# Reshaping a minibinder against a Flavobacteriaceae VOC family protein

Target, the VOC family protein: MNSLNIGQSLLTIKNKRMKNVINWFNLPSTDFNRAIKFYSEVLEIEMMRMPSPDGFENAFFSNPQNGGVSGSIGSNPQQKPGVEGATIYFDVNGRLDAVLDRVISNGGQIVMSKMNIGEFGTIAMATDTEGNLIGFHSAQ

Starting binder, 82 residues: SKSSTFSYLLQGDGGAVEYALKAMEEYAKKDPEFRKIYKKYYKKLEELLDKGVSDRSVVMYFLYKLYKESPELYEKFMKYLN

Predicted complex (target, then binder):
């Protein structure tokens, strides 16, 4: 019996596909609602919220039409915001100036102003409202 | 619980994503209300995978849509997943 009758298993489809080097990312928060407001305003996206069985708040960056990798903002207190370790660079091609203005107006701080990196475009770095170091990249 | 499948999905465990994809398909065989929602979104999930959206992102997208369609079914599936 083909119990679902809807085509190939999604697992089969994913196993056939070229894989991203990065599958997912997590950013911590101490004030969850403040963090999701910051990212939704700065990136102009819907932050997708849903309950977690472990009781911690989580929200996901919604951008399914553009492909690639998504991630979450979480409230697990064992993961603390900070500037050390890996830096996540958000792809904001063509929007860098507007994004940086919204960083400032939404309580973030610019840490490294726009820097031209030649044929690879322009980058900038900031801290979000939680104290995470984040980057932005525009190929322009 | 600190070891829930949902927590492993958030922490980047690749096995958790494969388990979740399998659980979605198996639970659709067992629960008619879940099956209806799973079938409703199946083509979109396939499209996202074909476009190169990461498998974890696709799973989390479906979980979000399930929650928006029916918080009750979302809770039931989270219990099944764990």
């Amino acid at each position: 019996m083909n119990s679902l009758n809807i085509g190939q298993s999604l697992l089969t489809i994913k196993n056939k596909r070229m894989k991203n080097v990065i599958n997912w990312f997590n950013l911590p928060s101490t004030d969850f609602n403040r963090a999701i407001k910051f990212y939704s305003e700065v990136l102009e996206i819907e932050m997708m919220r849903m309950p977690s069985p472990d009781g911690f708040e989580n929200a996901f960056f919604s951008n399914p039409q553009n492909g690639g990798v998504s991630g979450s903002i979480g409230s697990n207190p064992q993961q603390k915001p900070g500037v050390e370790g890996a830096t996540i660079y958000f792809d904001v091609n063509g929007r860098l100036d507007a994004v940086l203005d919204r960083v400032i107006s939404n309580g973030g701080q610019i840490v490294m102003s726009k820097m031209n990196i030649g044929e690879f475009g322009t980058i900038a770095m900031a801290t979000d409202t939680e104290g995470n170091l984040i980057g932005f990249h525009s190929a322009q | 619980s600190k070891s829930s499948t949902f927590s492993y999905l958030l922490q980047g465990d690749g096995g958790a994503v494969e388990y979740a994809l399998k659980a979605m398909e198996e639970y659709a065989k067992k629960d008619p209300e879940f099956r209806k929602i799973y079938k409703k979104y199946y083509k979109k999930l396939e499209e996202l995978l074909d476009k190169g959206v990461s498998d974890r992102s696709v799973v989390m997208y479906f979980l979000y849509k399930l929650y928006k369609e029916s918080p009750e079914l979302y809770e039931k599936f989270m219990k099944y997943l764990n």

Binder helices 2 and 3 hold the target's N-terminal stretch, including Leu4, Leu10 and Lys14. The central loop, between helices 3 and 4, meets target Asn20, Asn23 and Gly67 to Val69. Helices 1, 4 and 5 cover a largely hydrophobic surface around target Trp24, Met50 and Phe60.

All structures and binding outcomes here are computed, not measured. Each mutant is made from and compared with the reference, the best design so far. Residues belong to the binder unless marked as the target's.

## The central loop

Problem: What follows from Ser1 to Asp at the N-terminus, Lys51 to Ala in helix 3 and Ser54 to Val in the loop?

Solution: Computed binding holds level, and the reference stays. Val54 keeps the backbone hydrogen bond with target Gly68 but lacks the hydroxyl that bonded to target Asn23, suggesting that the latter bond is dispensable.

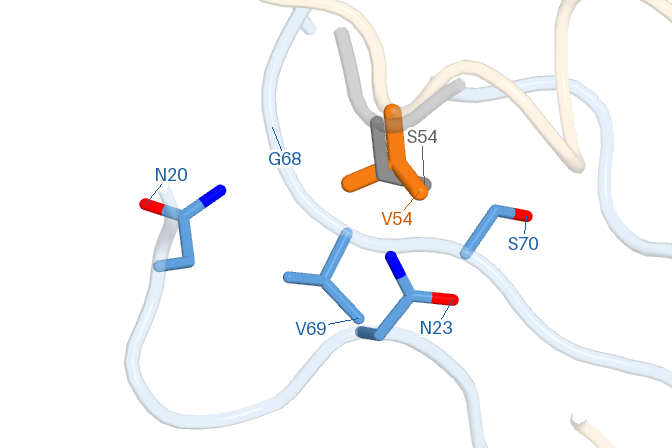
Ser54 to Val near target Asn23 and Val69, with the old side chain gray, the new one orange and target residues blue. Here and below, any dashes link polar atoms that lie close in one sampled model; the text counts only contacts that most of the models share.

Problem: What about Lys51 to Asp with Val53 to Thr in the loop?

Solution: Computed binding goes up, making this the reference. Lys51 only grazed the target, whereas Asp51 hydrogen-bonds to target Asn66. Thr53 replaces packing against target Gly67 with a bond to its backbone, and its own backbone bonds to target Arg17. Small polar groups seem to suit this polar edge, though either substitution could be responsible.

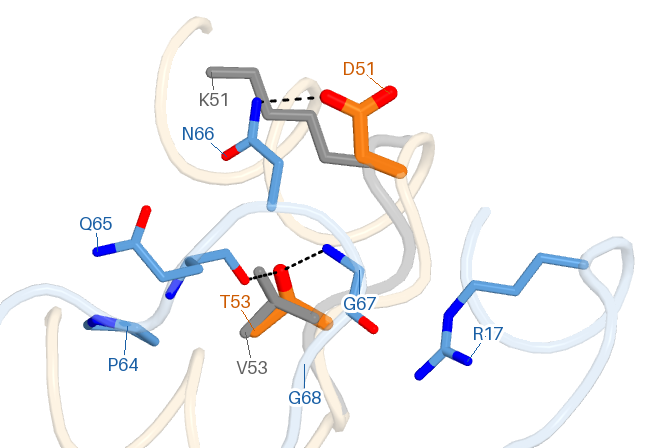
Val53 to Thr and Lys51 to Asp beside target Arg17, Asn66 and Gly67.

## The helical faces and their link

Problem: How does Phe6 to Leu in helix 1 fare with Ser57 to Gly and Met60 to Lys in helix 4?

Solution: Computed binding drops sharply, and the mutant cannot be placed reliably. Met60 lay against target Trp24 and Phe60, where a charge is probably costly. Glycine removes the side chain that bonded to target Ser70 and may loosen the helix.

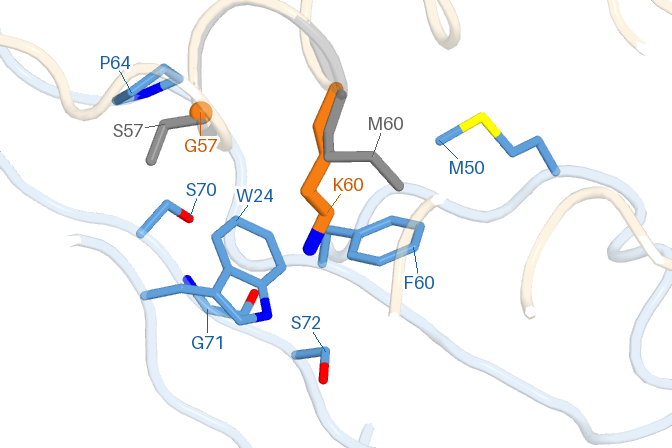
Met60 to Lys and Ser57 to Gly, overlaid on the reference pose, near target Trp24, Phe60 and Ser70.

Problem: Suppose Phe6 goes to Ile, and Arg35 to Met in helix 3. What happens?

Solution: The pair is predicted to diminish binding. Phe6 rested on target Ser52 and Pro53, and Arg35 on target Leu4. Branched isoleucine may fit poorly, but without a dependable pose the cause stays open.

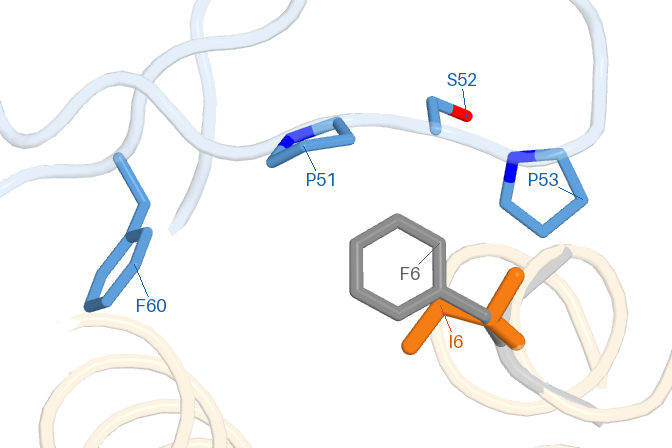
Phe6 to Ile beside target Ser52 and Pro53.

Problem: What do Glu25 to Leu in helix 2 and Gly52 to Asp in the loop do?

Solution: Computed binding falls steeply, leaving the pose uncertain. Leucine cannot reproduce Glu25's hydrogen bond to target Ser9. Gly52, whose backbone bonded to target Asn20, may allow a turn that other residues resist.

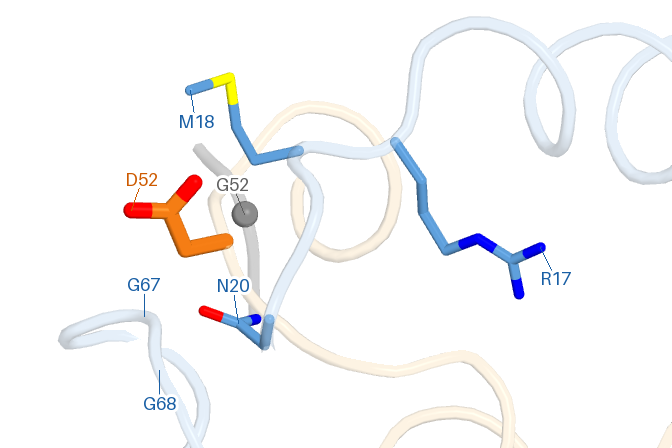
Gly52 to Asp near target Arg17 and Asn20.

Problem: What is the effect of Ser54 to Asn, Met60 to Ile and, in helix 5, Glu75 to Gln?

Solution: Predicted binding is about the same, so none is kept. Asn54 still bonds to the backbone of target Asn23, and Ile60 retains target Trp24 and Phe60 while reaching target Val69. Gln75 stays peripheral. Each interface position keeps its general chemistry.

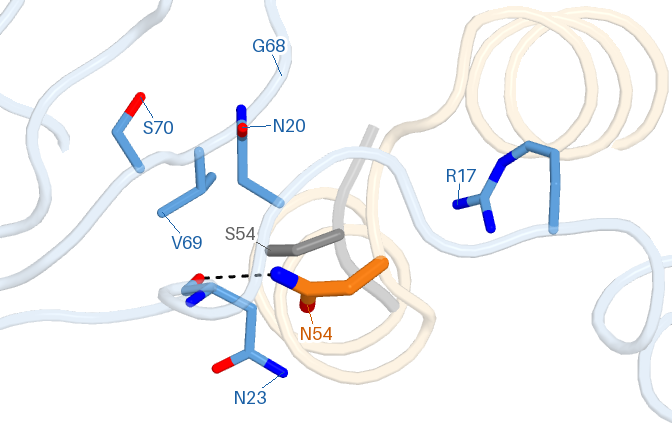
Ser54 to Asn beside target Asn23 and Gly68.

Problem: How do Leu21 to Met, Leu45 to Ile and Tyr67 to Phe, in helices 2, 3 and 4, compare?

Solution: Computed binding hardly moves, and the reference stands. Met21 trades target Leu10 for its neighbour Leu11, while Ile45 stays on target Leu10. Phe67 still covers target Met50 and Pro51, so the hydroxyl appears unnecessary.

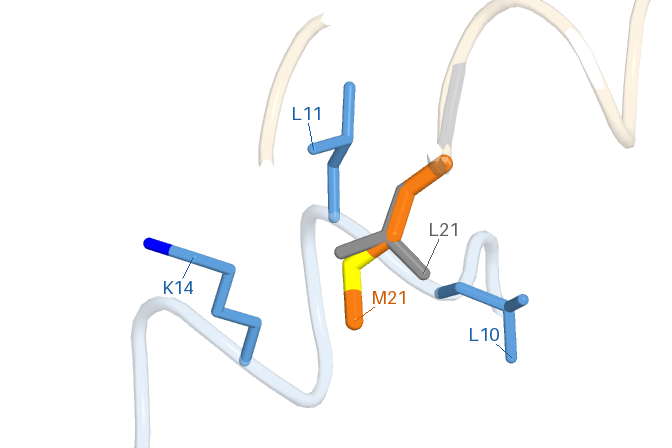
Leu21 to Met among target Leu10, Leu11 and Lys14.

Problem: What comes of Gly52 to Arg with Leu63 to Ala in helix 4?

Solution: Computed binding goes down, with no trustworthy pose. Replacing glycine may again strain the turn near target Asn20, and alanine may be too short to reach target Met50 as Leu63 did.

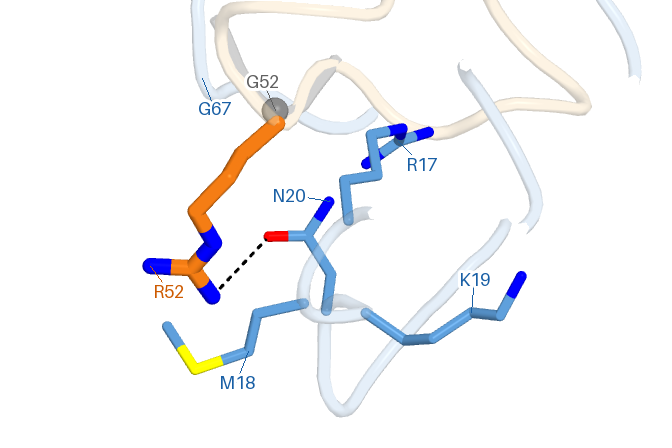
Gly52 to Arg near target Arg17, Lys19 and Asn20.

Problem: How does the design respond to Glu46 to Phe in helix 3 and Asp55 to Gln in helix 4?

Solution: A large loss of binding is predicted, and the new contacts are unclear. Glu46 lay against target Ile13. Asp55 formed a salt bridge with target Lys14, which neutral glutamine cannot supply, a plausible cause.

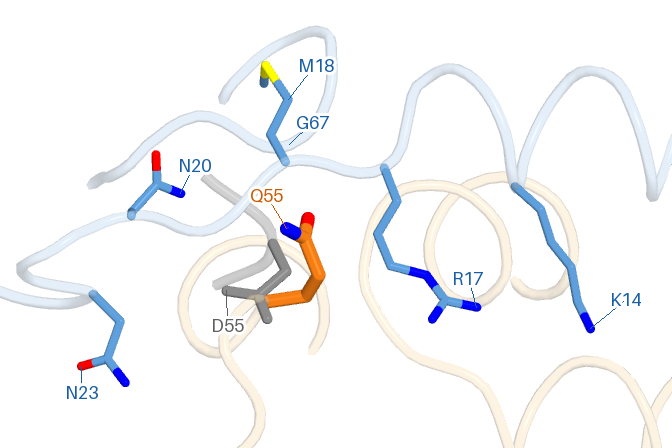
Asp55 to Gln beside target Lys14 and Asn23.

Problem: What happens with Met24 to Tyr in helix 2 and Arg35 to Val?

Solution: Computed binding is essentially unchanged, and neither carries forward. Tyr24 has no lasting contact, and Val35 merely brushes target Leu4. New contacts elsewhere, such as Val17 against target Lys14, may compensate.

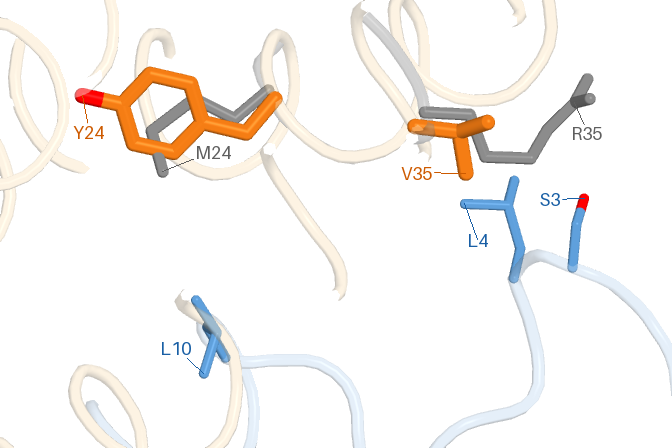
Arg35 to Val and Met24 to Tyr near target Leu4 and Leu10.

Problem: What results from Glu18 to Val in helix 2, Met60 to Gln and Tyr74 to Ala in helix 5?

Solution: They are predicted to diminish binding greatly, and no reliable pose emerges. The mutant removes a salt bridge to target Lys14, puts an amide where methionine met aromatic rings, and deletes the ring covering target Met50 and Pro51. Any of these could matter.

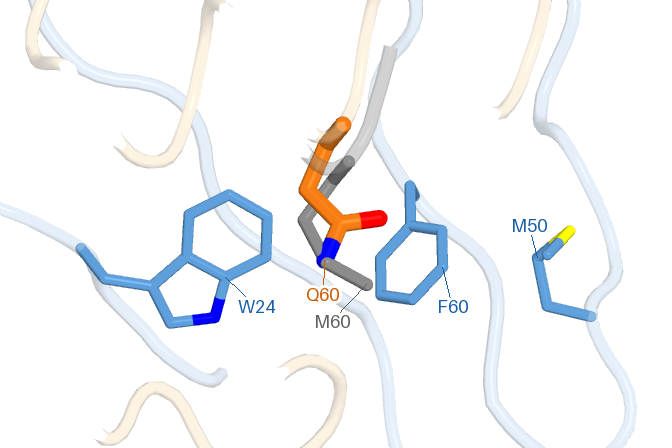
Met60 to Gln beside target Trp24, Met50 and Phe60.

Problem: Where do Thr53 to Asn and Tyr67 to Ile lead?

Solution: Computed binding goes far down, with placement uncertain. Since phenylalanine was tolerated at 67, target Met50 and Pro51 may prefer a flat ring. Asparagine might also disturb the loop's bond to target Gly67.

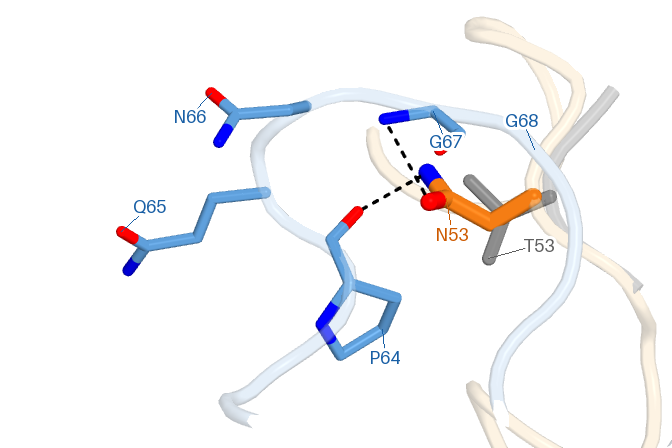
Thr53 to Asn near target Asn66 and Gly67.

Problem: What if Phe6 to Leu accompanies Asp55 to Thr?

Solution: Predicted binding falls heavily, and the pose is unresolved. Leucine offers target Pro53 less surface, while threonine cannot form a salt bridge with target Lys14. Both mutants that neutralize Asp55 fare badly, implicating its charge without isolating it.

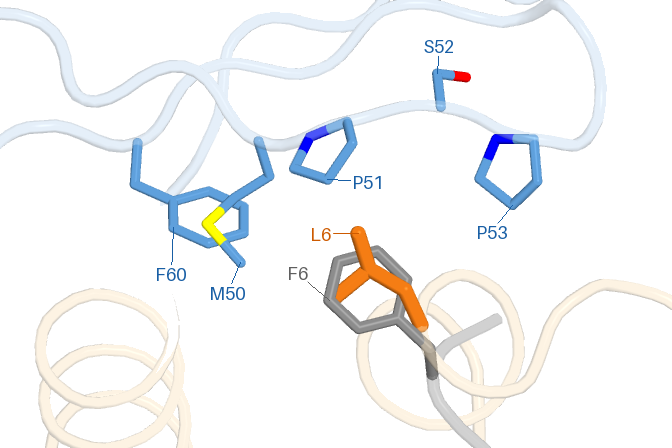
Phe6 to Leu near target Ser52 and Pro53.

## Helices 4 and 1 around target Trp24 and Met50

Problem: What do Arg56 to Ile and Tyr61 to Glu, both in helix 4, bring?

Solution: They are predicted to boost binding, and both enter the reference. Ile56 gives up arginine's hydrogen bond to target Asn23 but stays against target Trp24, while position 61 remains marginal. Asp55 gains a salt bridge with target Arg17, perhaps helped by removal of the neighbouring positive charge.

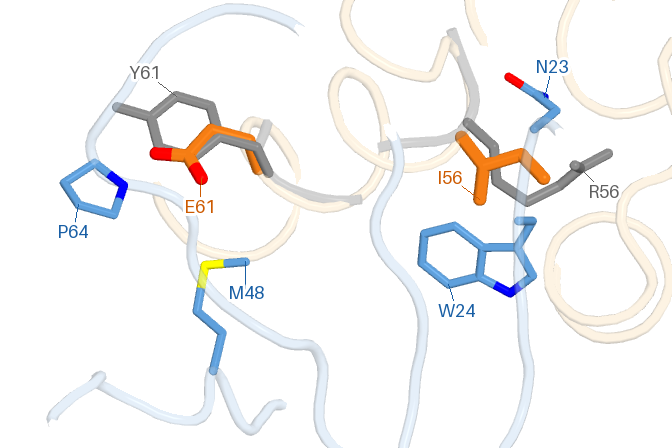
Arg56 to Ile and Tyr61 to Glu with target Asn23, Trp24 and Met48.

Problem: How does a mutant fare with Ser3 to Met near the N-terminus, Asp50 to Glu in helix 3 and Ser57 to Leu?

Solution: Computed binding rises, and this becomes the reference. Ser57 had come to make only glancing contact, whereas Leu57 nestles against target Trp24, Phe60, Asn63 and Ser70. Met3 and Glu50 contact little, so filling this partly aromatic hollow is the likeliest explanation, though it is not tested alone.

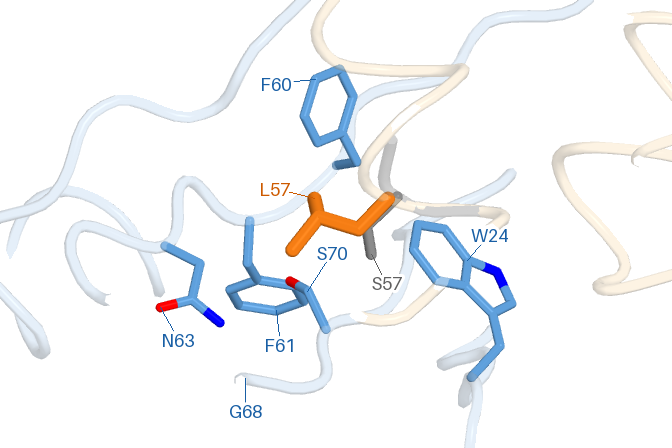
Ser57 to Leu among target Trp24, Phe60, Asn63 and Ser70.

Problem: What follows from Ser1 to Gln with Phe6 to Leu and Ser7 to Thr in helix 1?

Solution: Computed binding goes up, and all three are kept. Thr7 preserves the hydrogen bond to target Asp54 and, bearing an extra methyl, also meets target Phe56, which Gln1 skims. Leu6 retains target Met50 and Ser52 but loses target Pro53 and Asn58. Its earlier setbacks may therefore reflect the accompanying substitutions or a different background.

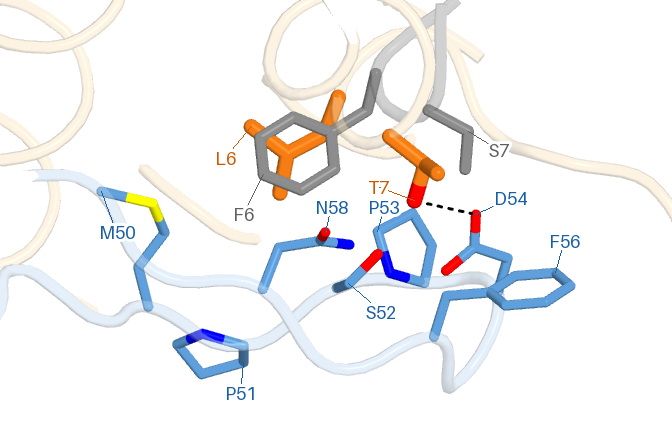
Phe6 to Leu and Ser7 to Thr beside target Met50, Asp54 and Phe56.

## The whole interface

The best design, predicted to bind far better than the start: QKMSTLTYLLQGDGGAVEYALKAMEEYAKKDPEFRKIYKKYYKKLEELLEDGTSDILVVMEFLYKLYKESPELYEKFMKYLN

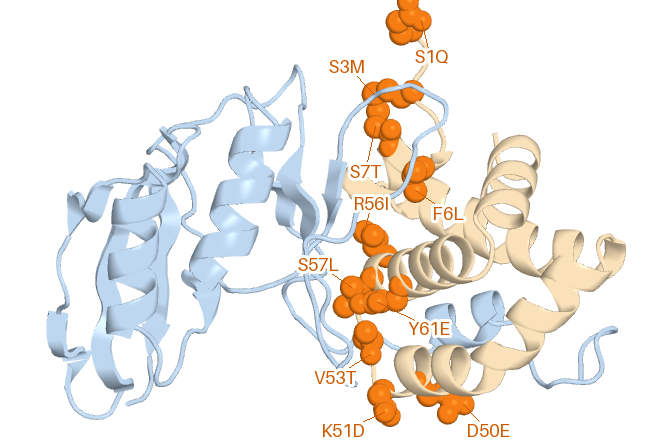
The final complex, with the target pale blue, the binder pale orange and side chains that differ from the start as orange spheres.

The predictions favor hydrophobic side chains at 56, 57 and 60 against target Trp24 and Phe60, and aromatic rings at 67 and 74 over target Met50 and Pro51. Leu21, Tyr38, Tyr42 and Leu45 supply packing around target Leu10. At the polar edges, the favored residues are Asp51, Thr53 and Thr7 for hydrogen bonds, Gly52 for the turn, and Asp55 opposite target Lys14.

The predictions argue against replacing Gly52, neutralizing Asp55, making position 60 polar or trimming the rings at 67 and 74. Because substitutions came in groups, each of these preferences remains an inference.